Q: The target is a peptidase M23 domain-containing protein from Microbacteriaceae: MGAAAQDATTAWAWPLTPPWRVLRGFEAPKTHYSAGHRGIDMPAQLADAIHSPTSSTVYFAGMVAGRPVLTLQSSDGLLLSFEPVKTTLAKGEPVARGEEVARVASGGHCDQRCVHFGVRREGEYVSPLLFFGGVPRAVLLPLD

The starting nanobody, numbered sequentially along its chain, is: EVQLVESGGGLVQAGGSLRLSCVASGITLPLLPMAWYRQPPGNERDWVATIVGGQIQYADSVKGRFTVSRDNAKNTLYLQMNSLEPEDTATYYCWDLLSNIWGQGTLVTVSS

The predicted pose of the binder on its target:
């Protein structure tokens, strides 16, 4: 089996244990003045485990504007950010698909009620829901 | 733009069944990912089911009684509701999680 082809088509693992729920969906900004919603909010409680959706390397772990953030970089260059979460992992550490990488912390708009999950592709925020399977391949791949 | 229209609601006796439809327009892709929510009178919206990653997850209160299905050729998501109870009385909404669009809702009333 071709390893590269399988990696490109592997659906992401959901970052929280079932049941899988979404409280607030992705919302592209409609104007220069609106922020939209740069990811999805998933219900969660303090200290709930966060699992890596895909094989990744830790890109960033630290505080951003008073919120603890973990960002992973997938092998195909996507940036996967979770907040508010605490982690013991450091930049450069590899993580496997499904591996526990963080736990839900307090802070930010979610503050003990949810975790925010954002995905950037080539610097632009996209809906994380594109990557969990069931979406046609043409939608998942950028076209020039 | 995506628009969602729910239908199939109505009045039904306890123990009865209804099938709700959520018809999408303005979409060029299969209905994915989706959710069903319901809003009981005077209460907040409650989660019913999520359809993501080719899997369907149900709220404990409806597991075994409600089934989600879809017909991609008709751009339609279904909610089959069996063994209905008065506590199932609510306005039912479908939610296109990818485009972040909600339908208008369809009212289900279950009488005892």
């Amino acid at each position: 089996m071709g390893a590269a082809a399988q990696d490109a088509t592997t659906a992401w693992a959901w970052p929280l244990t079932p049941p899988w729920r979404v409280l607030r969906g992705f919302e592209a900004p409609k104007t220069h003045y609106s922020a939209g919603h740069r990811g999805i909010d998933m219900p969660a409680q303090l200290a709930d485990a966060i699992h890596s959706p895909t094989s990744s390397t830790v890109y960033f772990a630290g505080m951003v504007a008073g919120r603890p953030v973990l960002t992973l970089q997938s092998s195909d260059g996507l940036l996967l950010s979770f907040e508010p979460v605490k982690t013991t992992l450091a930049k450069g550490e590899p993580v496997a698909r499904g591996e526990e990488v963080a736990r839900v912390a307090s802070g930010g708009h979610c503050d003990q009620r949810c975790v925010h999950f954002g995905v950037r592709r080539e610097g632009e925020y996209v809906s994380p829901l594109l990557f969990f399977g069931g979406v046609p391949r043409a939608v998942l791949l950028p076209l020039d | 733009e995506v628009q969602l229209v729910e239908s199939g609601g109505g009045l039904v006796q306890a123990g009865g069944s209804l099938r709700l439809s959520c018809v999408a327009s303005g979409i060029t892709l299969p209905l994915l990912p989706m959710a069903w929510y319901r809003q009981p009178p005077g209460n907040e919206r409650d989660w019913v089911a999520t359809i993501v990653g080719g899997q369907i997850q149900y709220a404990d209160s409806v597991k075994g009684r409600f089934t989600v299905s879809r017909d991609n050729a008709k751009n339609t998501l279904y909610l089959q509701m069996n063994s209905l109870e008065p506590e199932d009385t609510a306005t039912y909404y479908c939610w296109d999680l990818l485009s972040n669009i909600w339908g208008q809702g369809t009212l289900v009333t279950v009488s005892s």

A: All structures and binding outcomes here are computed predictions, with no experiment behind them.

Q: How would binding shift if the binder took on S to R at position 99?

A: It is predicted to strengthen, making this the current lead. In CDR3, S99 has no consistent partner, while the longer arginine just reaches the target's V139. So faint a contact hardly explains the gain.

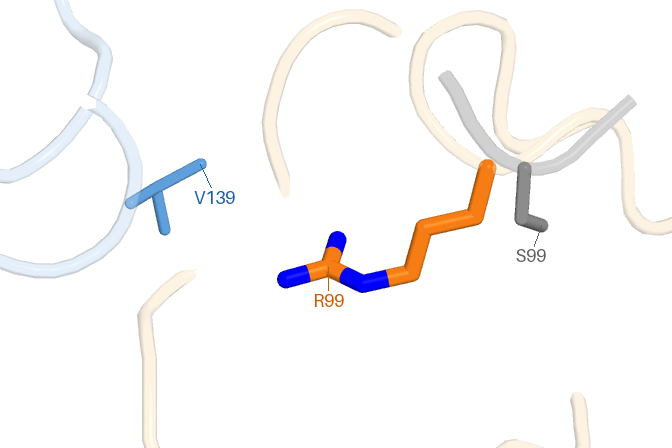
S to R at position 99 near target V139, with the old side chain gray, the new one orange and target residues blue. Each close-up shows one of several predicted models, with close polar atoms joined by dashes; the discussion ignores those that don't recur across predictions.

Q: Does the variant with L to S at position 97 bind less well than the current lead?

A: Yes, far less well in the prediction. L97 in CDR3 rests against the target's V22, and with serine the binder has no reliable pose. A small polar side chain probably cannot replace that hydrophobic contact.

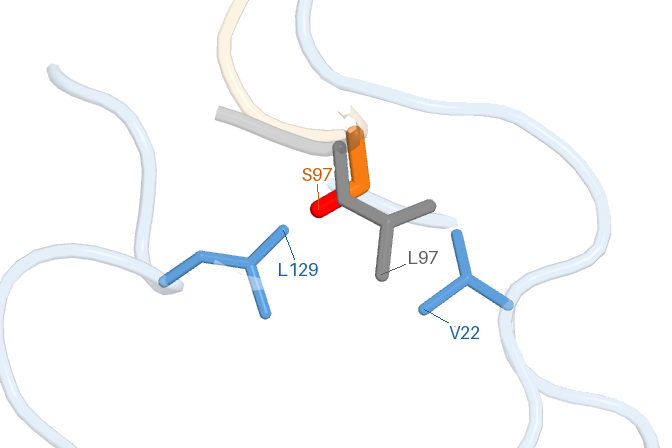
L to S at position 97, overlaid on the earlier pose, with target V22 and L129.

Q: Does affinity improve with P to G at position 30, Q to Y at position 55 and R to N at position 99?

A: No, predicted affinity drops sharply. In the current lead, P30 in CDR1 meets target P136, Q55 in CDR2 meets target W20, and R99 grazes target V139. The candidate cannot be placed with confidence, and no single change can be blamed.

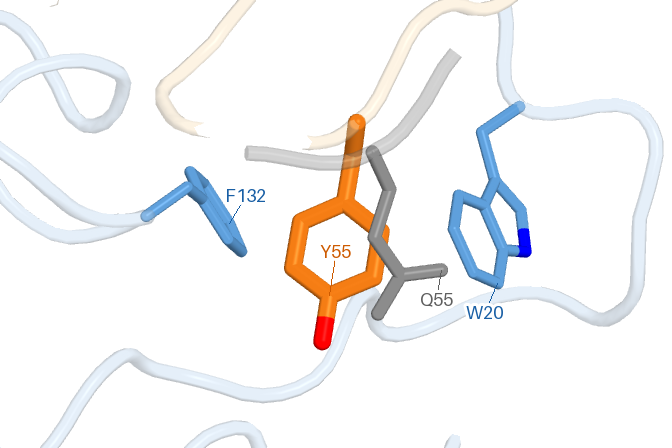
Q to Y at position 55, with target W20 and F132.

Q: After L to H at position 32 and Q to E at position 55, how well does it bind?

A: Better than before, by prediction, and both changes join the current lead. L32 in CDR1 only brushes target G134 and V135, whereas histidine lies against G134 and hydrogen-bonds to the backbone of G133. A polar ring plausibly suits this glycine-rich loop. The binder's E55 keeps the contact with target W20, and its share of the gain cannot be separated.

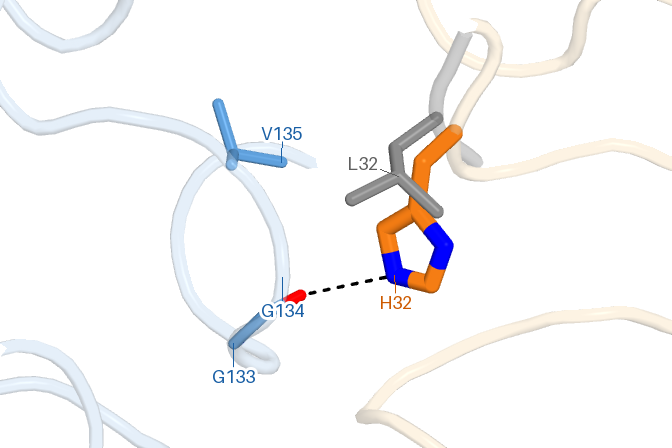
L to H at position 32, with target G133, G134 and V135.

Q: Is V to L at position 52 with N to R at position 100 better, worse or a tie?

A: Far worse, as modelled. V52 in CDR2 nestles among target W14, W20 and F132. N100 in CDR3 touches target G25 and hydrogen-bonds to E27 and the backbone of F26. Longer side chains may fit poorly at either site, but there is no dependable pose to show it.

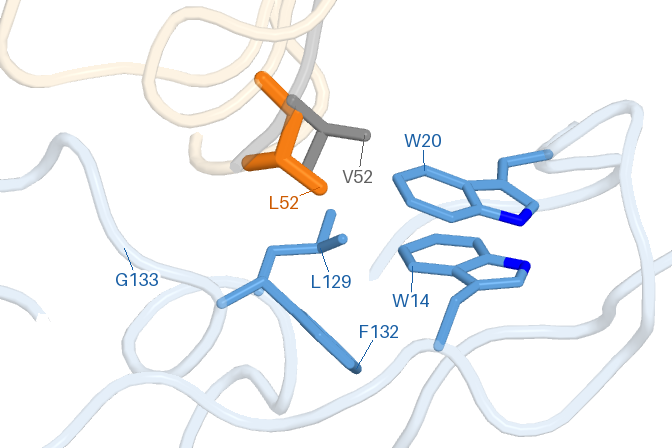
V to L at position 52, overlaid on the earlier pose, with target W14, W20 and F132.

Q: What do H to F at position 32 and L to Y at position 98 do to the interaction?

A: They are predicted to loosen it greatly, leaving no convincing pose. Phenylalanine cannot make histidine's hydrogen bond to target G133, and tyrosine replaces a CDR3 leucine seated against the target's helical L129 and L130. Either could be responsible.

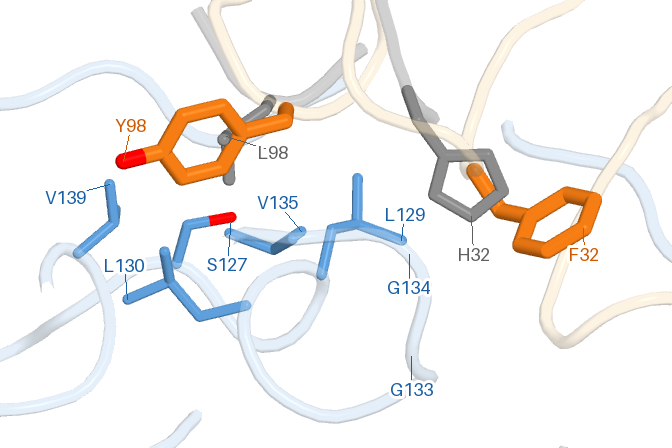
H to F at position 32 and L to Y at position 98, with target L129, L130, G133 and G134.

Q: How would binding shift with L to I at position 29, H to F at position 32 and P to A at position 33?

A: It is expected to weaken, so the current lead stays. Within CDR1, position 29 loses target V139, F32 trades target G133 and G134 for L130 and V135, and A33 keeps proline's contact with target L129. The pose shifts: binder G54 and E55 gain hydrogen bonds to target G133 and W14, respectively, while binder T50 and V52 let go of target W20, and P30 leaves target P136. The gains apparently fail to cover the losses.

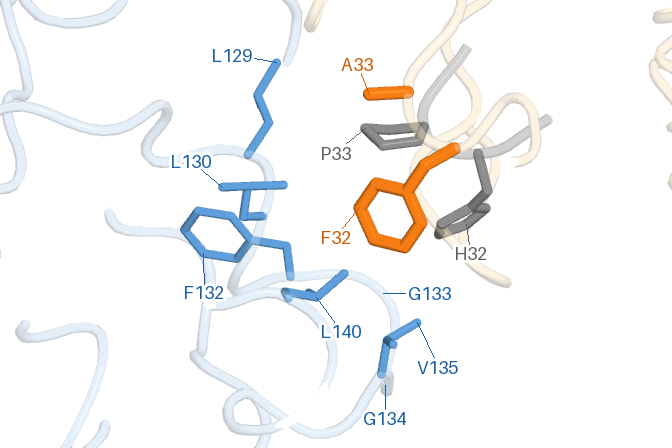
H to F at position 32 and P to A at position 33, with target L129, L130, G133 and V135.

Q: Does the candidate with P to F at position 33 bind less well than the current lead?

A: Yes, its computed binding is much weaker. Proline sits against target L129, while phenylalanine only skims L129 and F132. The binder's H32 also loses its bond to target G133, and V52 loses target W20. The large ring probably props the surfaces apart.

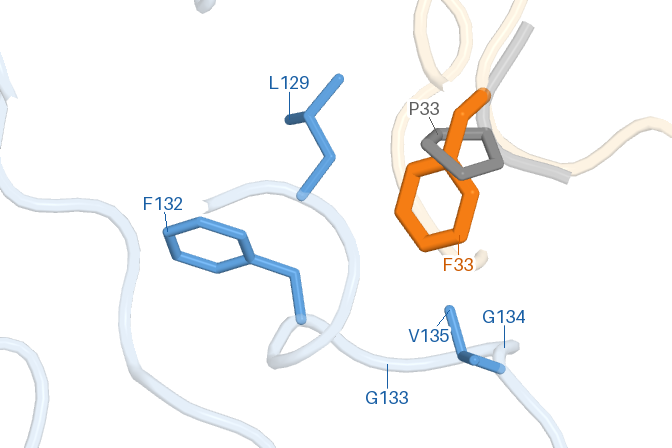
P to F at position 33, with target L129 and F132.

Q: Is affinity improved by L to N at position 29, V to I at position 52 and L to E at position 98?

A: No, modelled affinity falls steeply, and no trustworthy pose emerges. Polar side chains replace the leucines that cover target V139, L129 and L130, while isoleucine adds bulk beside target W14, W20 and F132. A charge facing the target's leucines seems unfavorable, though it is not isolated here.

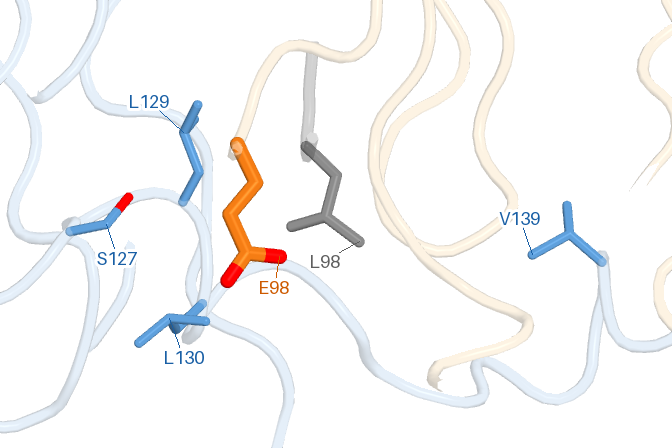
L to E at position 98, with target L129 and L130.

Q: After G to D at position 53 and L to I at both positions 97 and 98, how well does it bind?

A: Far less well, according to the prediction. G53 in CDR2 lightly touches target F132 and G133, where aspartate may lack room. Isoleucine branches closer to the backbone than leucine, which could alter the fit against target V22, L129 and L130. Without a reliable pose, the cause stays open.

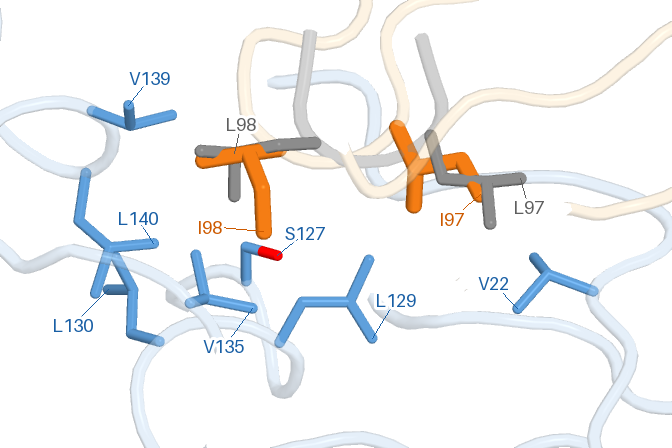
L to I at positions 97 and 98, with target V22, L129 and L130.

Q: Is P to A at position 33, on its own, better, worse or a tie?

A: A predicted tie, so the current lead keeps proline. Alanine still meets target L129, but the pose moves. Binder H32 leaves target G133 and G134 to hydrogen-bond with the backbone of L129 and F132, binder G54 bonds to target G133, and P30 loses target P136. These exchanges seem to balance.

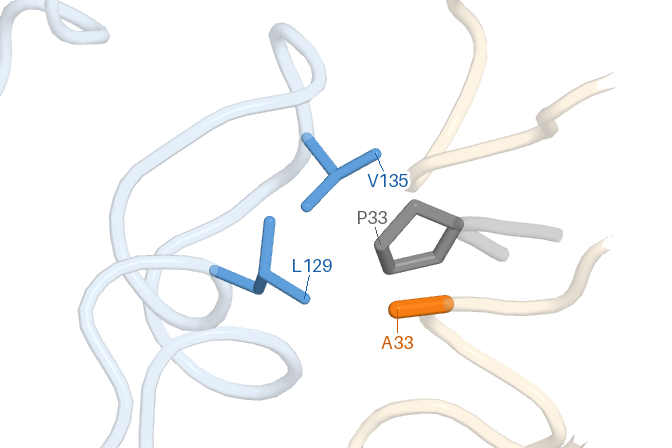
P to A at position 33, with target L129 and V135.

Q: What do L to I at position 29, P to A at position 33 and L to I at position 97 do to the interaction?

A: They tighten the modelled interaction, and all three enter the current lead. Position 29 moves from target V139 to L143, A33 stays on target L129, and I97 reaches target L129 as well as V22. In the shifted pose, binder H32 again bonds to the backbone of target L129 and F132 and rests on V135, while P30 leaves target P136. Since alanine alone ties, one or both isoleucines probably contribute in this setting.

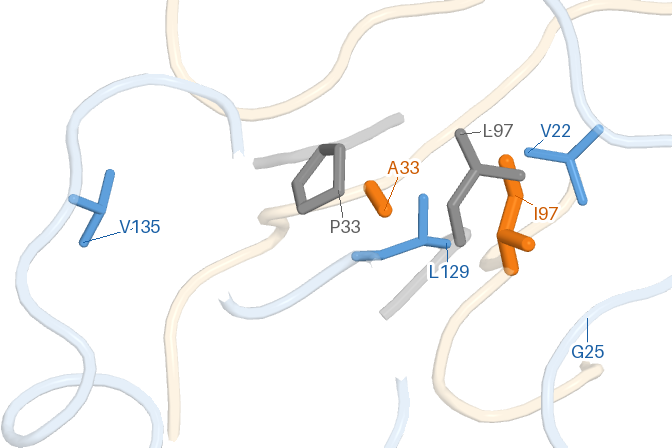
L to I at position 97 and P to A at position 33, with target V22, L129 and V135.

Q: How would binding shift with Q to V at position 57 and L to I at position 98?

A: It is predicted to weaken severely, with no settled pose. Q57 in CDR2 lies against target W20, and L98 against target L129 and L130. Valine may be too short, or isoleucine poorly shaped for that helix.

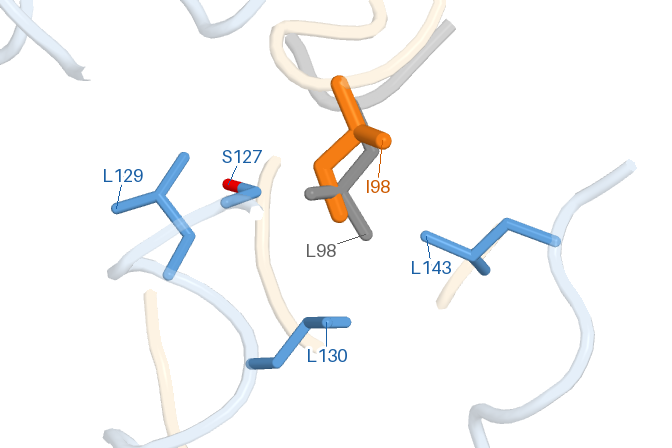
L to I at position 98, overlaid on the earlier pose, with target L129 and L130.

Q: With P to K at position 30 and E to L at position 55, does it bind less well than the current lead?

A: Yes, much less well as computed, and its placement is uncertain. Binder P30 only grazes target L140, but E55 hydrogen-bonds to target W14 and touches W20 and G133. Leucine cannot make that bond, although replacing the rigid proline may also matter.

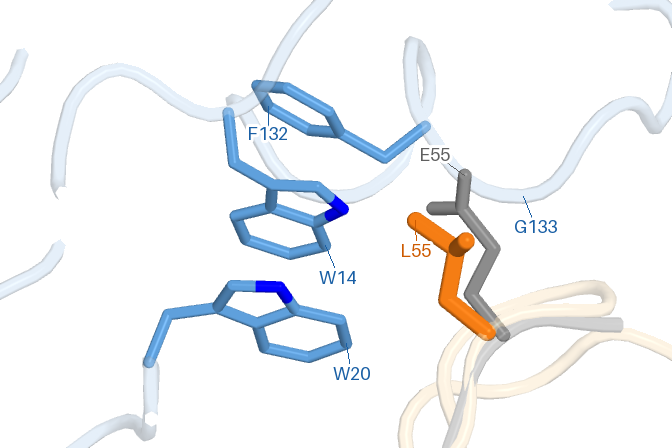
E to L at position 55, overlaid on the earlier pose, with target W14, W20 and G133.

Q: Does L to Y at position 98 alone improve affinity?

A: No, expected affinity drops a long way. Tyrosine keeps target L130 but exchanges L129 for S127. Elsewhere, binder I29 loses target L143 and binder W95 loses target R24. The larger, more polar ring appears to fit the helix badly enough to disturb other contacts.

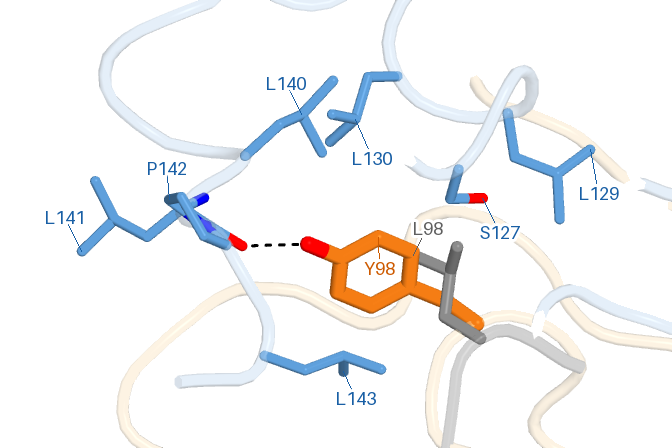
L to Y at position 98, with target S127, L129, L130 and L143.

Q: After V to L at position 52, I to G at position 97 and N to T at position 100, how well does it bind?

A: Predicted binding is far weaker. Binder L52 adds target W20 and L129 to W14 and F132. Where N100 now only brushes target E27, T100 engages G25, F26 and E27, with a backbone hydrogen bond to F26. Yet G97 gives up target V22 and scarcely reaches S127 and L129, while binder E55 loses target W14 and G133, and W95 loses target R24. Removing the side chain at 97 is the likeliest cause, given the serine result, but it is not isolated.

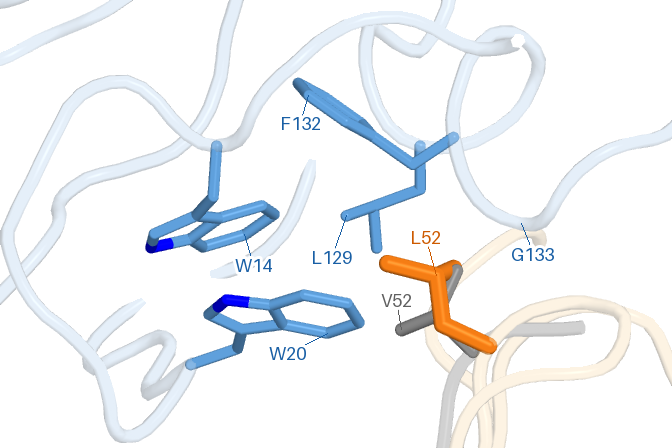
V to L at position 52, with target W14, W20, L129 and F132.

Q: Which design comes out best overall?

A: The current lead, carrying I29, H32, A33, E55, I97 and R99. It has a confidently modelled interface and is predicted to bind far better than the start: EVQLVESGGGLVQAGGSLRLSCVASGITIPLHAMAWYRQPPGNERDWVATIVGGEIQYADSVKGRFTVSRDNAKNTLYLQMNSLEPEDTATYYCWDILRNIWGQGTLVTVSS

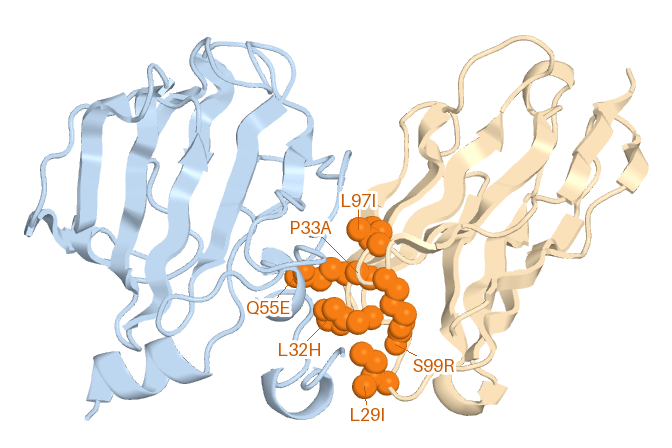
The final complex, with the target pale blue, the binder pale orange and side chains that differ from the start as orange spheres.

Q: What does this target want from a binder?

A: The predictions favor aliphatic side chains over target V22, L129 and L130: isoleucine or leucine at binder position 97, leucine at 98, and a compact alanine or proline at 33. Around these, they favor hydrogen bonds from binder H32, Y37 and G54 to the target's backbone, and from E55 to target W14. Binder V52 and Q57 cover the target's aromatic residues, while binder W47, W95 and I29 meet target R21, R24 and L143, respectively. Arginine is favored over serine at 99, for unclear reasons.

The clearest things to avoid are serine at 97 and bulky rings at 33 or 98. Replacing H32, V52 or E55 also fares poorly, though only in combination with other changes. Extra contacts elsewhere do not appear to make up for a weakened hydrophobic center.